How does a small helical protein grip a surface where greasy side chains lie among charged ones? It has to cover the nonpolar patch without stranding a charge away from water. Here that surface is a mostly helical site on a pentatricopeptide repeat-containing protein from fabids, and the binder is a 65-residue minibinder.

Target sequence: MMTLSSISRFMSSSVGRKSHKFSILRFSAASDGEIVYNRLQENGGNIEKTLSSINVQLDSKCVSQVLKRCYRSQSQMGLRFFIWAGLHSSYRHSYFMYSKACELCEIKLNPSVIFDVLEAYRIEGRFVSLKAFKVVFNLCKEAKLADEALRVLRKIPDFGLRPDTTVYNVVIRLFCDKGI

Starting binder: NKEEKEEEKIIKLLAELLRKVVEGEPLEEKDIEDLRKLIKNSKLPEKMKKRFLNVLGEIEKESEQ

In silico complex, binder last:
């Protein structure tokens, strides 16, 4: 749903007139987050393909807006979007953004959403990189989900991948923070 | 700093043991005991030593399934 966020536009049709009554046209400029979210609602299937076709600059504001729109009703879509956004070379999730994603995708309340997304990727035959798994591990770390991180670690081979040293180091640090 | 270097070394050794468990390689008792001694003898804060020893114990449990 589009909302009026802010508009300002002057249309002047008078030249050489001393006075006239002129209506300022008001219109809503969709934010980048609104554009992304609305496009996702139009596509019933391939989220990542839809996202790749959108010509917007990713930043923390855009990502936050999409996650806020997905909150409570579309946590799986929100999580897939967050993982996808984290794979870009020109944008990198901040520490704050991982905290926000844990909240807005309800990772602590319902950590099964992680496994639902991974299963959806597997069923769709979608290529999943180690970088995508590192985004998931960082979410687990933020949410202090050690058992779930171990489950994710054991699923990596199902995608034809082998965890690297960085993945194991992150999992060990997560275990230390959890106090297992 | 020295504390950070010791911490990083212990994390890497724990990560290697976890890799072996996950990949189905057996753990050598000597490697476990050597790492336990390394943690206990480190100059790290006692709270951090306790956390590392707990993680080592969990890795051992996982290997025994």
């Amino acid at each position: 749903m589009m909302t009026l966020s802010s508009i300002s536009r002057f249309m002047s049709s008078s030249v050489g007139r001393k006075s006239h009554k002129f209506s300022i046209l008001r219109f809503s400029a969709a934010s980048d987050g609104e554009i992304v979210y609305n496009r996702l609602q139009e596509n019933g299937g391939n989220i990542e393909k839809t996202l790749s076709s959108i010509n917007v600059q990713l930043d923390s504001k855009c990502v936050s807006q999409v996650l806020k729109r997905c909150y409570r009703s579309q946590s799986q879509m929100g999580l897939r979007f967050f993982i996808w956004a984290g794979l870009h070379s020109s944008y990198r999730h901040s520490y704050f953004m991982y905290s926000k994603a844990c909240e807005l995708c309800e990772i602590k309340l319902n950590p099964s959403v992680i496994f639902d997304v991974l299963e959806a990727y597997r069923i769709e035959g979608r290529f999943v990189s180690l970088k995508a798994f590192k985004v998931v591990f960082n979410l687990c770390k933020e949410a202090k989900l050690a058992d779930e991180a171990l489950r994710v670690l054991r699923k990596i081979p199902d995608f034809g991948l082998r965890p690297d040293t960085t993945v194991y180091n992150v999992v060990i640090r997560l275990f230390c923070d959890k106090g297992i | 700093n020295k504390e950070e270097k010791e911490e990083e070394k212990i994390i890497k050794l724990l990560a290697e043991l976890l890799r072996k468990v996950v990949e189905g390689e057996p753990l050598e008792e000597k490697d476990i005991e050597d790492l336990r001694k390394l943690i206990k003898n480190s100059k790290l804060p006692e709270k951090m030593k306790k956390r590392f020893l707990n993680v080592l114990g969990e890795i051992e449990k996982e290997s025994e399934q």

All structures and binding changes here are computed by a model, not measured. Each round applies swaps to the working design, the best so far, and is judged against it. Residues numbered above 65 belong to the target, and the others named here to the binder.

What happens with Leu18Arg and Arg19Lys, neighbours in the binder's first helix?

Predicted binding is greatly reduced. Leu18 originally nestles against target Leu153, Tyr168, Val171 and Ile172, while Arg19 rests on Tyr168 near the like charge of Arg162. The variant sits differently, with Arg18 beside target Arg173 and Lys19 on Cys176. A charge probably cannot replace leucine in that nonpolar patch, though the swaps are not tested separately.

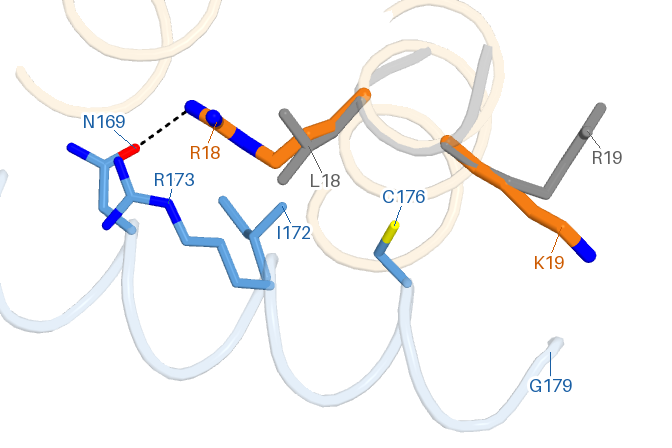
Leu18Arg and Arg19Lys near target Ile172, Arg173 and Cys176, with the old binder laid onto the new pose, old side chains gray, new ones orange and target residues blue. Each close-up shows one of several predicted models, with close polar atoms joined by dashes; some don't hold up in repeat predictions, and the text doesn't count them.

How do Ile11Val in the first helix and Arg51Lys in the third fare?

The pair is predicted to be advantageous, and both enter the working design. Val11 keeps isoleucine's contacts with target Asn169 and Ile172 but drops Arg173. Lys51 lies against Ile180, whereas arginine only grazed Cys176. Binder Val55 also gains Ile172, while Leu18 loses Leu153. The smaller side chains may let the helices settle better, but neither can take sole credit.

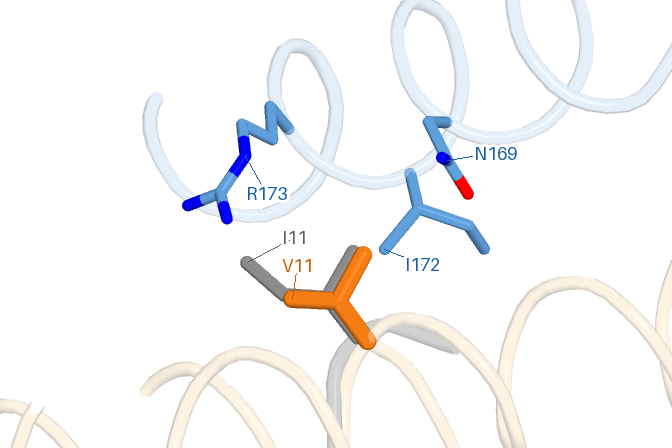
Ile11Val beside target Asn169, Ile172 and Arg173.

What comes of Glu7Gln with Glu23Leu, toward opposite ends of the first helix?

This round is predicted to be severely damaging. The glutamates form salt bridges with target Arg173 and Arg162 respectively, and neither replacement holds a steady contact. Losing both charge pairs is a likely cause.

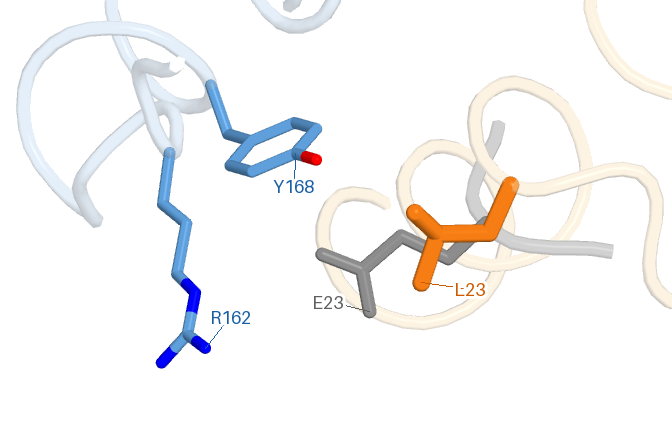
Glu23Leu with target Arg162 and Tyr168.

What about Glu7Pro and Val22Ala?

Predicted binding falls sharply, and the binder can no longer be placed reliably. Beforehand, Glu7 pairs with target Arg173 and Val22 covers Leu153 and Tyr168. Proline removes the charge and may disturb the helix, while alanine offers less nonpolar surface, so either could be responsible.

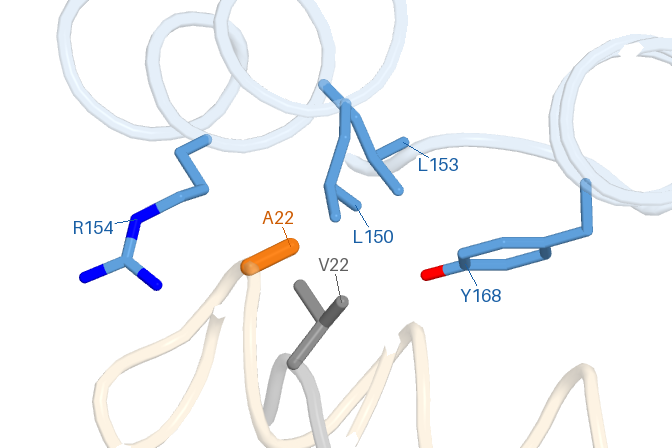
Val22Ala with target Leu150, Leu153, Arg154 and Tyr168.

How does the design respond to Glu8Gly and Glu23Trp?

Predicted binding is reduced. Glu8 only brushes target Arg173, and glycine makes no lasting contact. Trp23 leans on Pro157 and Arg162 in place of the salt bridge, while binder Val11 and Leu18 both lose Ile172. The aromatic contact apparently fails to repay these losses, and glycine may also loosen the helix.

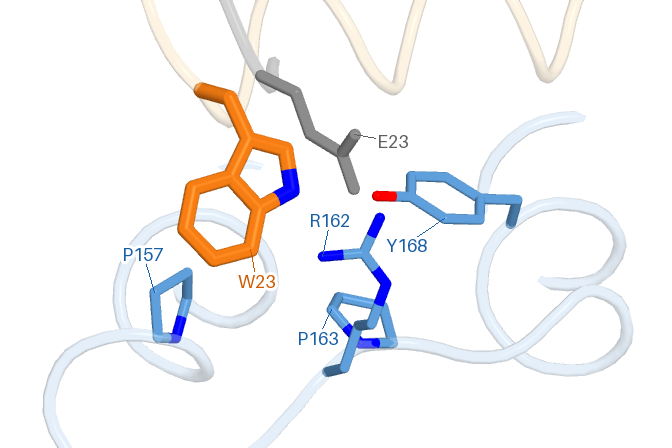
Glu23Trp with target Pro157, Arg162, Pro163 and Tyr168.

What follows from Val22Ile together with Glu62Val in the third helix?

The swaps are predicted to be tolerated, and the working design stays as it is. Ile22 keeps target Leu153 and Tyr168 and adds Arg154. Glu62 had a salt bridge to Arg154 and lay against Leu150, but valine merely skims both. Either the bridge matters little or the larger Ile22 offsets its loss.

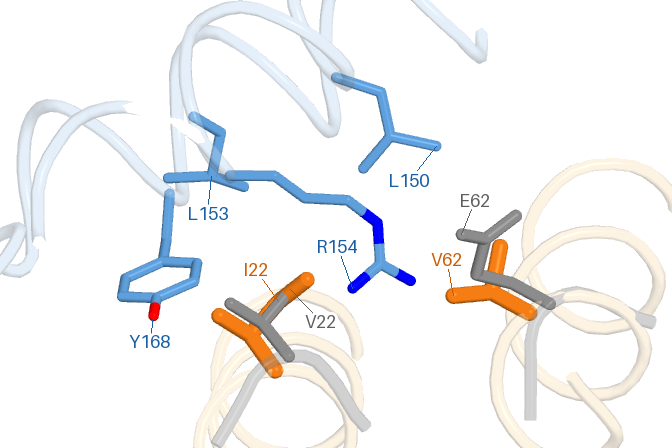
Val22Ile and Glu62Val near target Leu150, Leu153, Arg154 and Tyr168.

What do the charge reversals Glu23Arg and Lys51Glu do?

They are predicted to be very damaging, leaving no dependable binding geometry. In the earlier arrangement, Arg23 would face target Arg162, the glutamate's former partner. Glu51, replacing the lysine on Ile180, would lie near Asp177. Repulsion is plausible at both places.

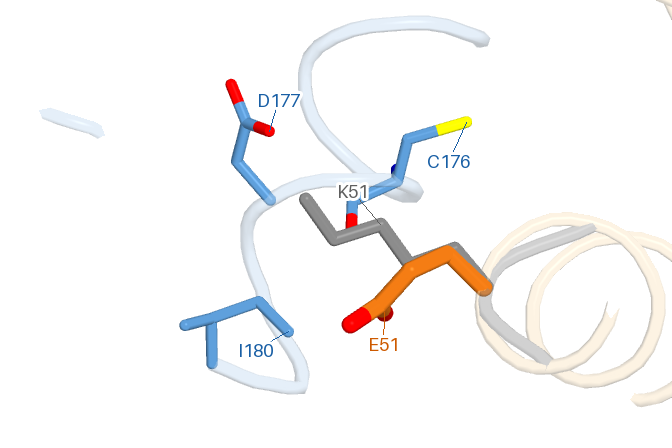
Lys51Glu laid onto the earlier design's pose, with target Cys176, Asp177 and Ile180.

Where do Leu18Met and Arg19Phe lead?

Predicted binding is much reduced. Met18 retains target Val171 and Ile172 but trades Tyr168 for Leu150 and Phe175. Phe19 stays on Tyr168 and adds Pro163. Although new salt bridges form along the third helix, binder Val22 loses Tyr168 and Glu23 loses its bridge to Arg162. This suggests that the new contacts displace more useful ones.

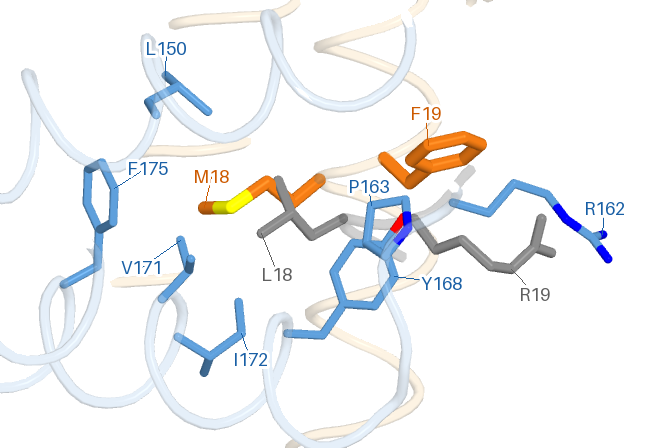
Leu18Met and Arg19Phe among target Leu150, Pro163, Tyr168, Val171, Ile172 and Phe175.

What is the effect of Leu14Glu and Val22Glu?

The model predicts a severe loss of binding and finds no trustworthy placement. Leu14 normally covers target Ile172, and Val22 covers Leu153 and Tyr168. Burying carboxylates against these side chains would strip away their water with little in return, which probably explains the result.

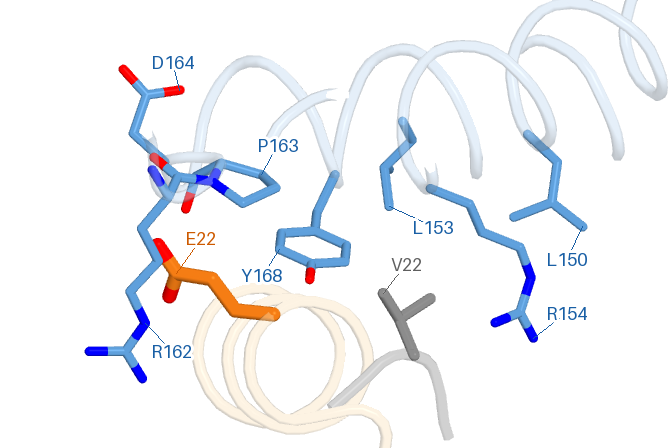
Val22Glu laid onto the earlier design's pose, near target Leu153, Arg154 and Tyr168.

How do Ala15Gly in the first helix and Glu60Ile in the third turn out?

Predicted binding is essentially unchanged, and neither is kept. Ala15 sits against target Tyr168, whereas glycine only grazes Tyr168 and Ile172. Position 60 has no steady target contact with either side chain. The alanine's methyl group seems to contribute little.

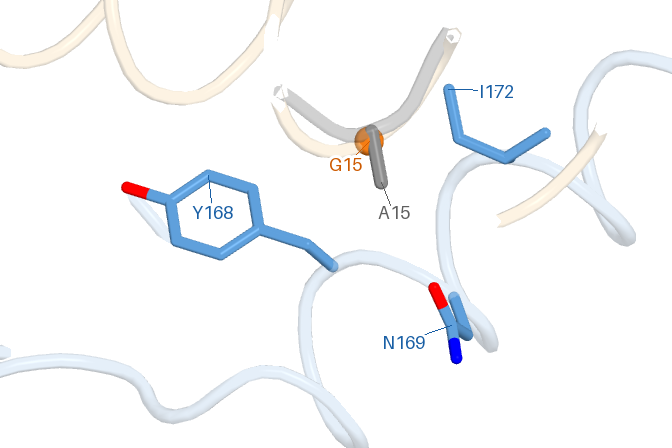
Ala15Gly beside target Tyr168, Asn169 and Ile172.

What if Val11Gln accompanies Arg19Tyr?

The combination is predicted to be strongly damaging. Gln11 keeps target Ile172 but loses Asn169. Tyr19 remains on Tyr168 and replaces the like-charge encounter with Arg162 by a hydrogen bond, while binder Leu18 exchanges Ile172 for Leu153. Poorer packing around Ile172 may outweigh that bond, or the tyrosine itself may be costly.

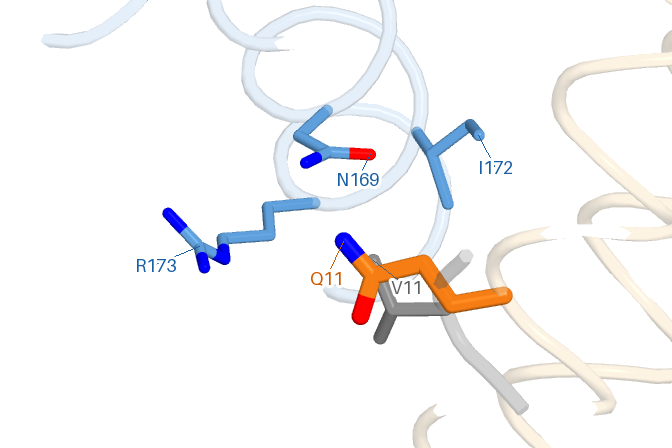
Val11Gln beside target Asn169, Ile172 and Arg173.

And Val22Ile with Glu23Asp?

These are predicted to be tolerated, with no gain to carry forward. Ile22 again adds target Arg154 to valine's contacts, and the shorter Asp23 preserves the salt bridge to Arg162. Among the rounds changing position 23, this one keeps both the acid and the predicted binding, which suggests that charge matters more there than length.

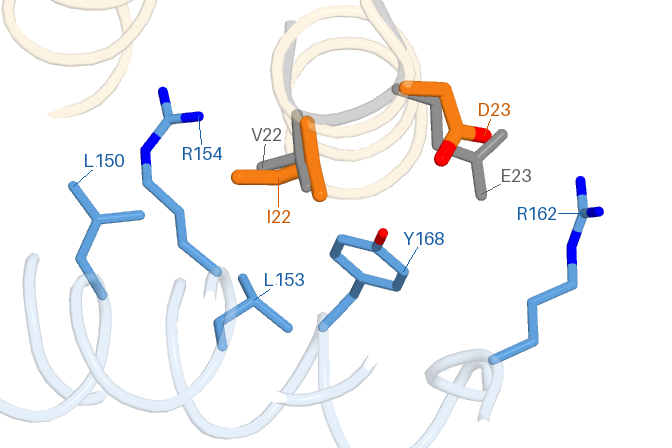
Val22Ile and Glu23Asp with target Leu153, Arg154, Arg162 and Tyr168.

What does Arg19Tyr do alongside Ile59Val in the third helix?

Predicted binding drops steeply. Tyr19 lies on target Tyr168 as arginine did, this time with no hydrogen bond to Arg162, and position 59 only brushes Ile172 before and after. The contacts do not explain so large a loss, though the recurrence of Tyr19 casts suspicion on it.

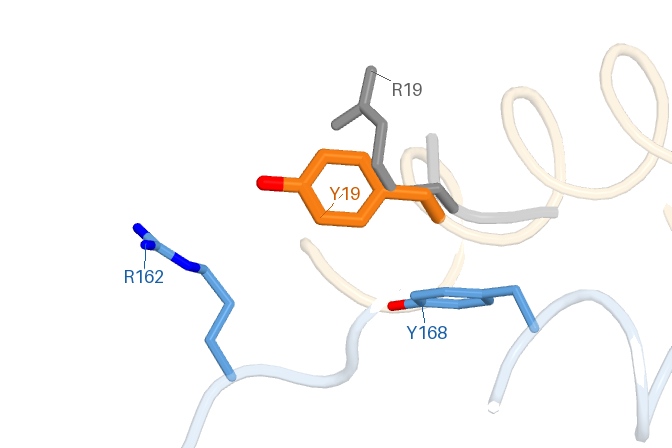
Arg19Tyr with target Arg162 and Tyr168.

How does the third helix take Phe52Arg and Ile59Ala?

The pair is predicted to be damaging. Arg52 keeps phenylalanine's contact with target Cys176 and adds a hydrogen bond to its backbone. However, Ala59 gives up the light touch on Ile172, and binder Val55 loses that residue too. Thinner nonpolar cover may cost more than the bond supplies.

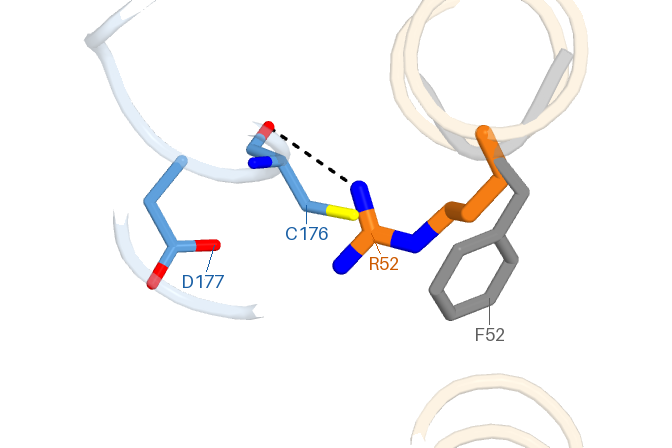
Phe52Arg beside target Cys176 and Asp177.

What results from Ala15Leu and Val55Ala?

Predicted binding is improved, and both swaps join the working design. Leu15 extends beyond alanine's contact with target Tyr168 to reach Thr165 and Ile172. Ala55 releases Ile172 but keeps Phe175 and Cys176. Nearby, binder Asn54 gains hydrogen bonds to the backbone of those two residues, and Lys51 pairs with Asp177. Binder Val11 and Leu18 both lose Ile172, and Val11 also loses Asn169. Leucine plausibly takes over covering Ile172 while alanine lets the third helix draw closer, but their shares cannot be separated.

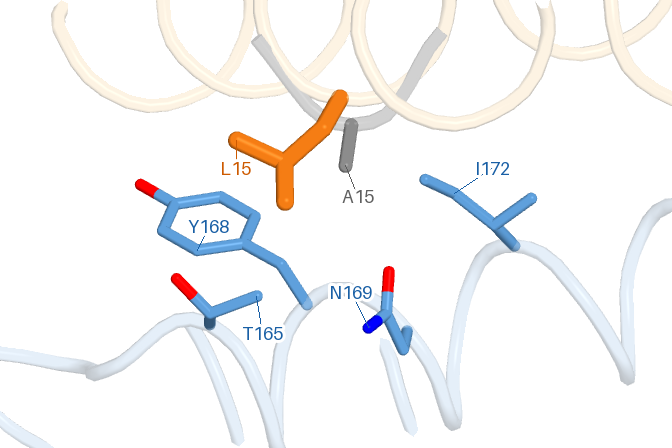
Ala15Leu among target Thr165, Tyr168, Asn169 and Ile172.

What happens with Ala55Asn and Ile59Glu?

This round is predicted to be highly damaging, and no reliable complex emerges. In the working design both positions touch target Phe175, and Ala55 also meets Cys176. An amide and a charge probably suit this close nonpolar contact poorly.

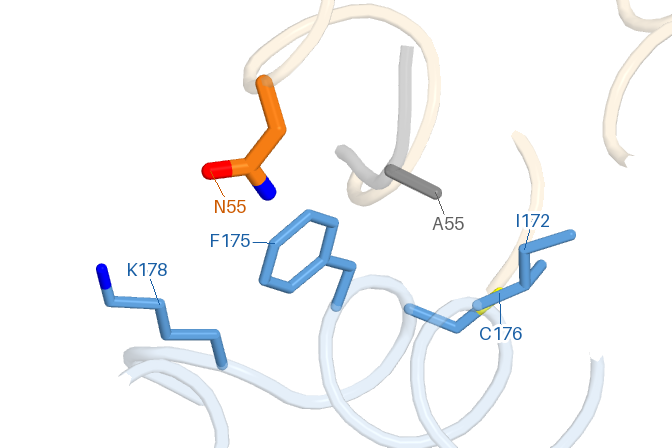
Ala55Asn laid onto the earlier design's pose, with target Ile172, Phe175, Cys176 and Lys178.

Which design comes out best overall?

It carries Ile11Val, Ala15Leu, Arg51Lys and Val55Ala, and its predicted binding is greatly improved over the start, with a confidently modelled interface.

Final binder: NKEEKEEEKIVKLLLELLRKVVEGEPLEEKDIEDLRKLIKNSKLPEKMKKKFLNALGEIEKESEQ

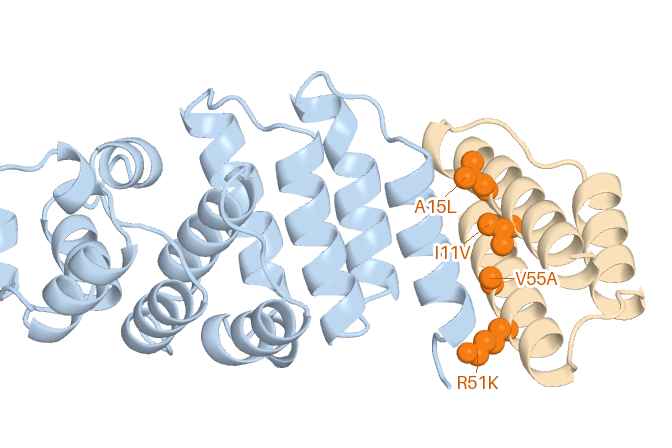
The whole final complex, with the target pale blue, the binder pale orange and side chains that differ from the start as orange spheres.

What does this target want from a binder?

The predictions favor a nonpolar stripe on the first helix, with Leu14, Leu15, Leu18 and valine or isoleucine at 22 covering target Leu153, Tyr168, Val171 and Ile172. On the third helix they favor Phe52, a small Ala55 and Ile59 over target Phe175 and Cys176. Polar contacts border this core: binder Asn54 bonds to the target backbone, Lys51 pairs with Asp177, and Glu58 pairs with Lys178.

Because swaps come in pairs, preferences at single positions remain inferences. Arg19 looks worth keeping, since every round replacing it sharply reduces predicted binding. Acids at 7 and 23 also look safer than the alternatives tried, although their salt bridges are not among the final contacts. The predictions disfavor charges in the nonpolar core, proline in the first helix, and new hydrogen bonds or aromatic contacts that come at the expense of existing packing.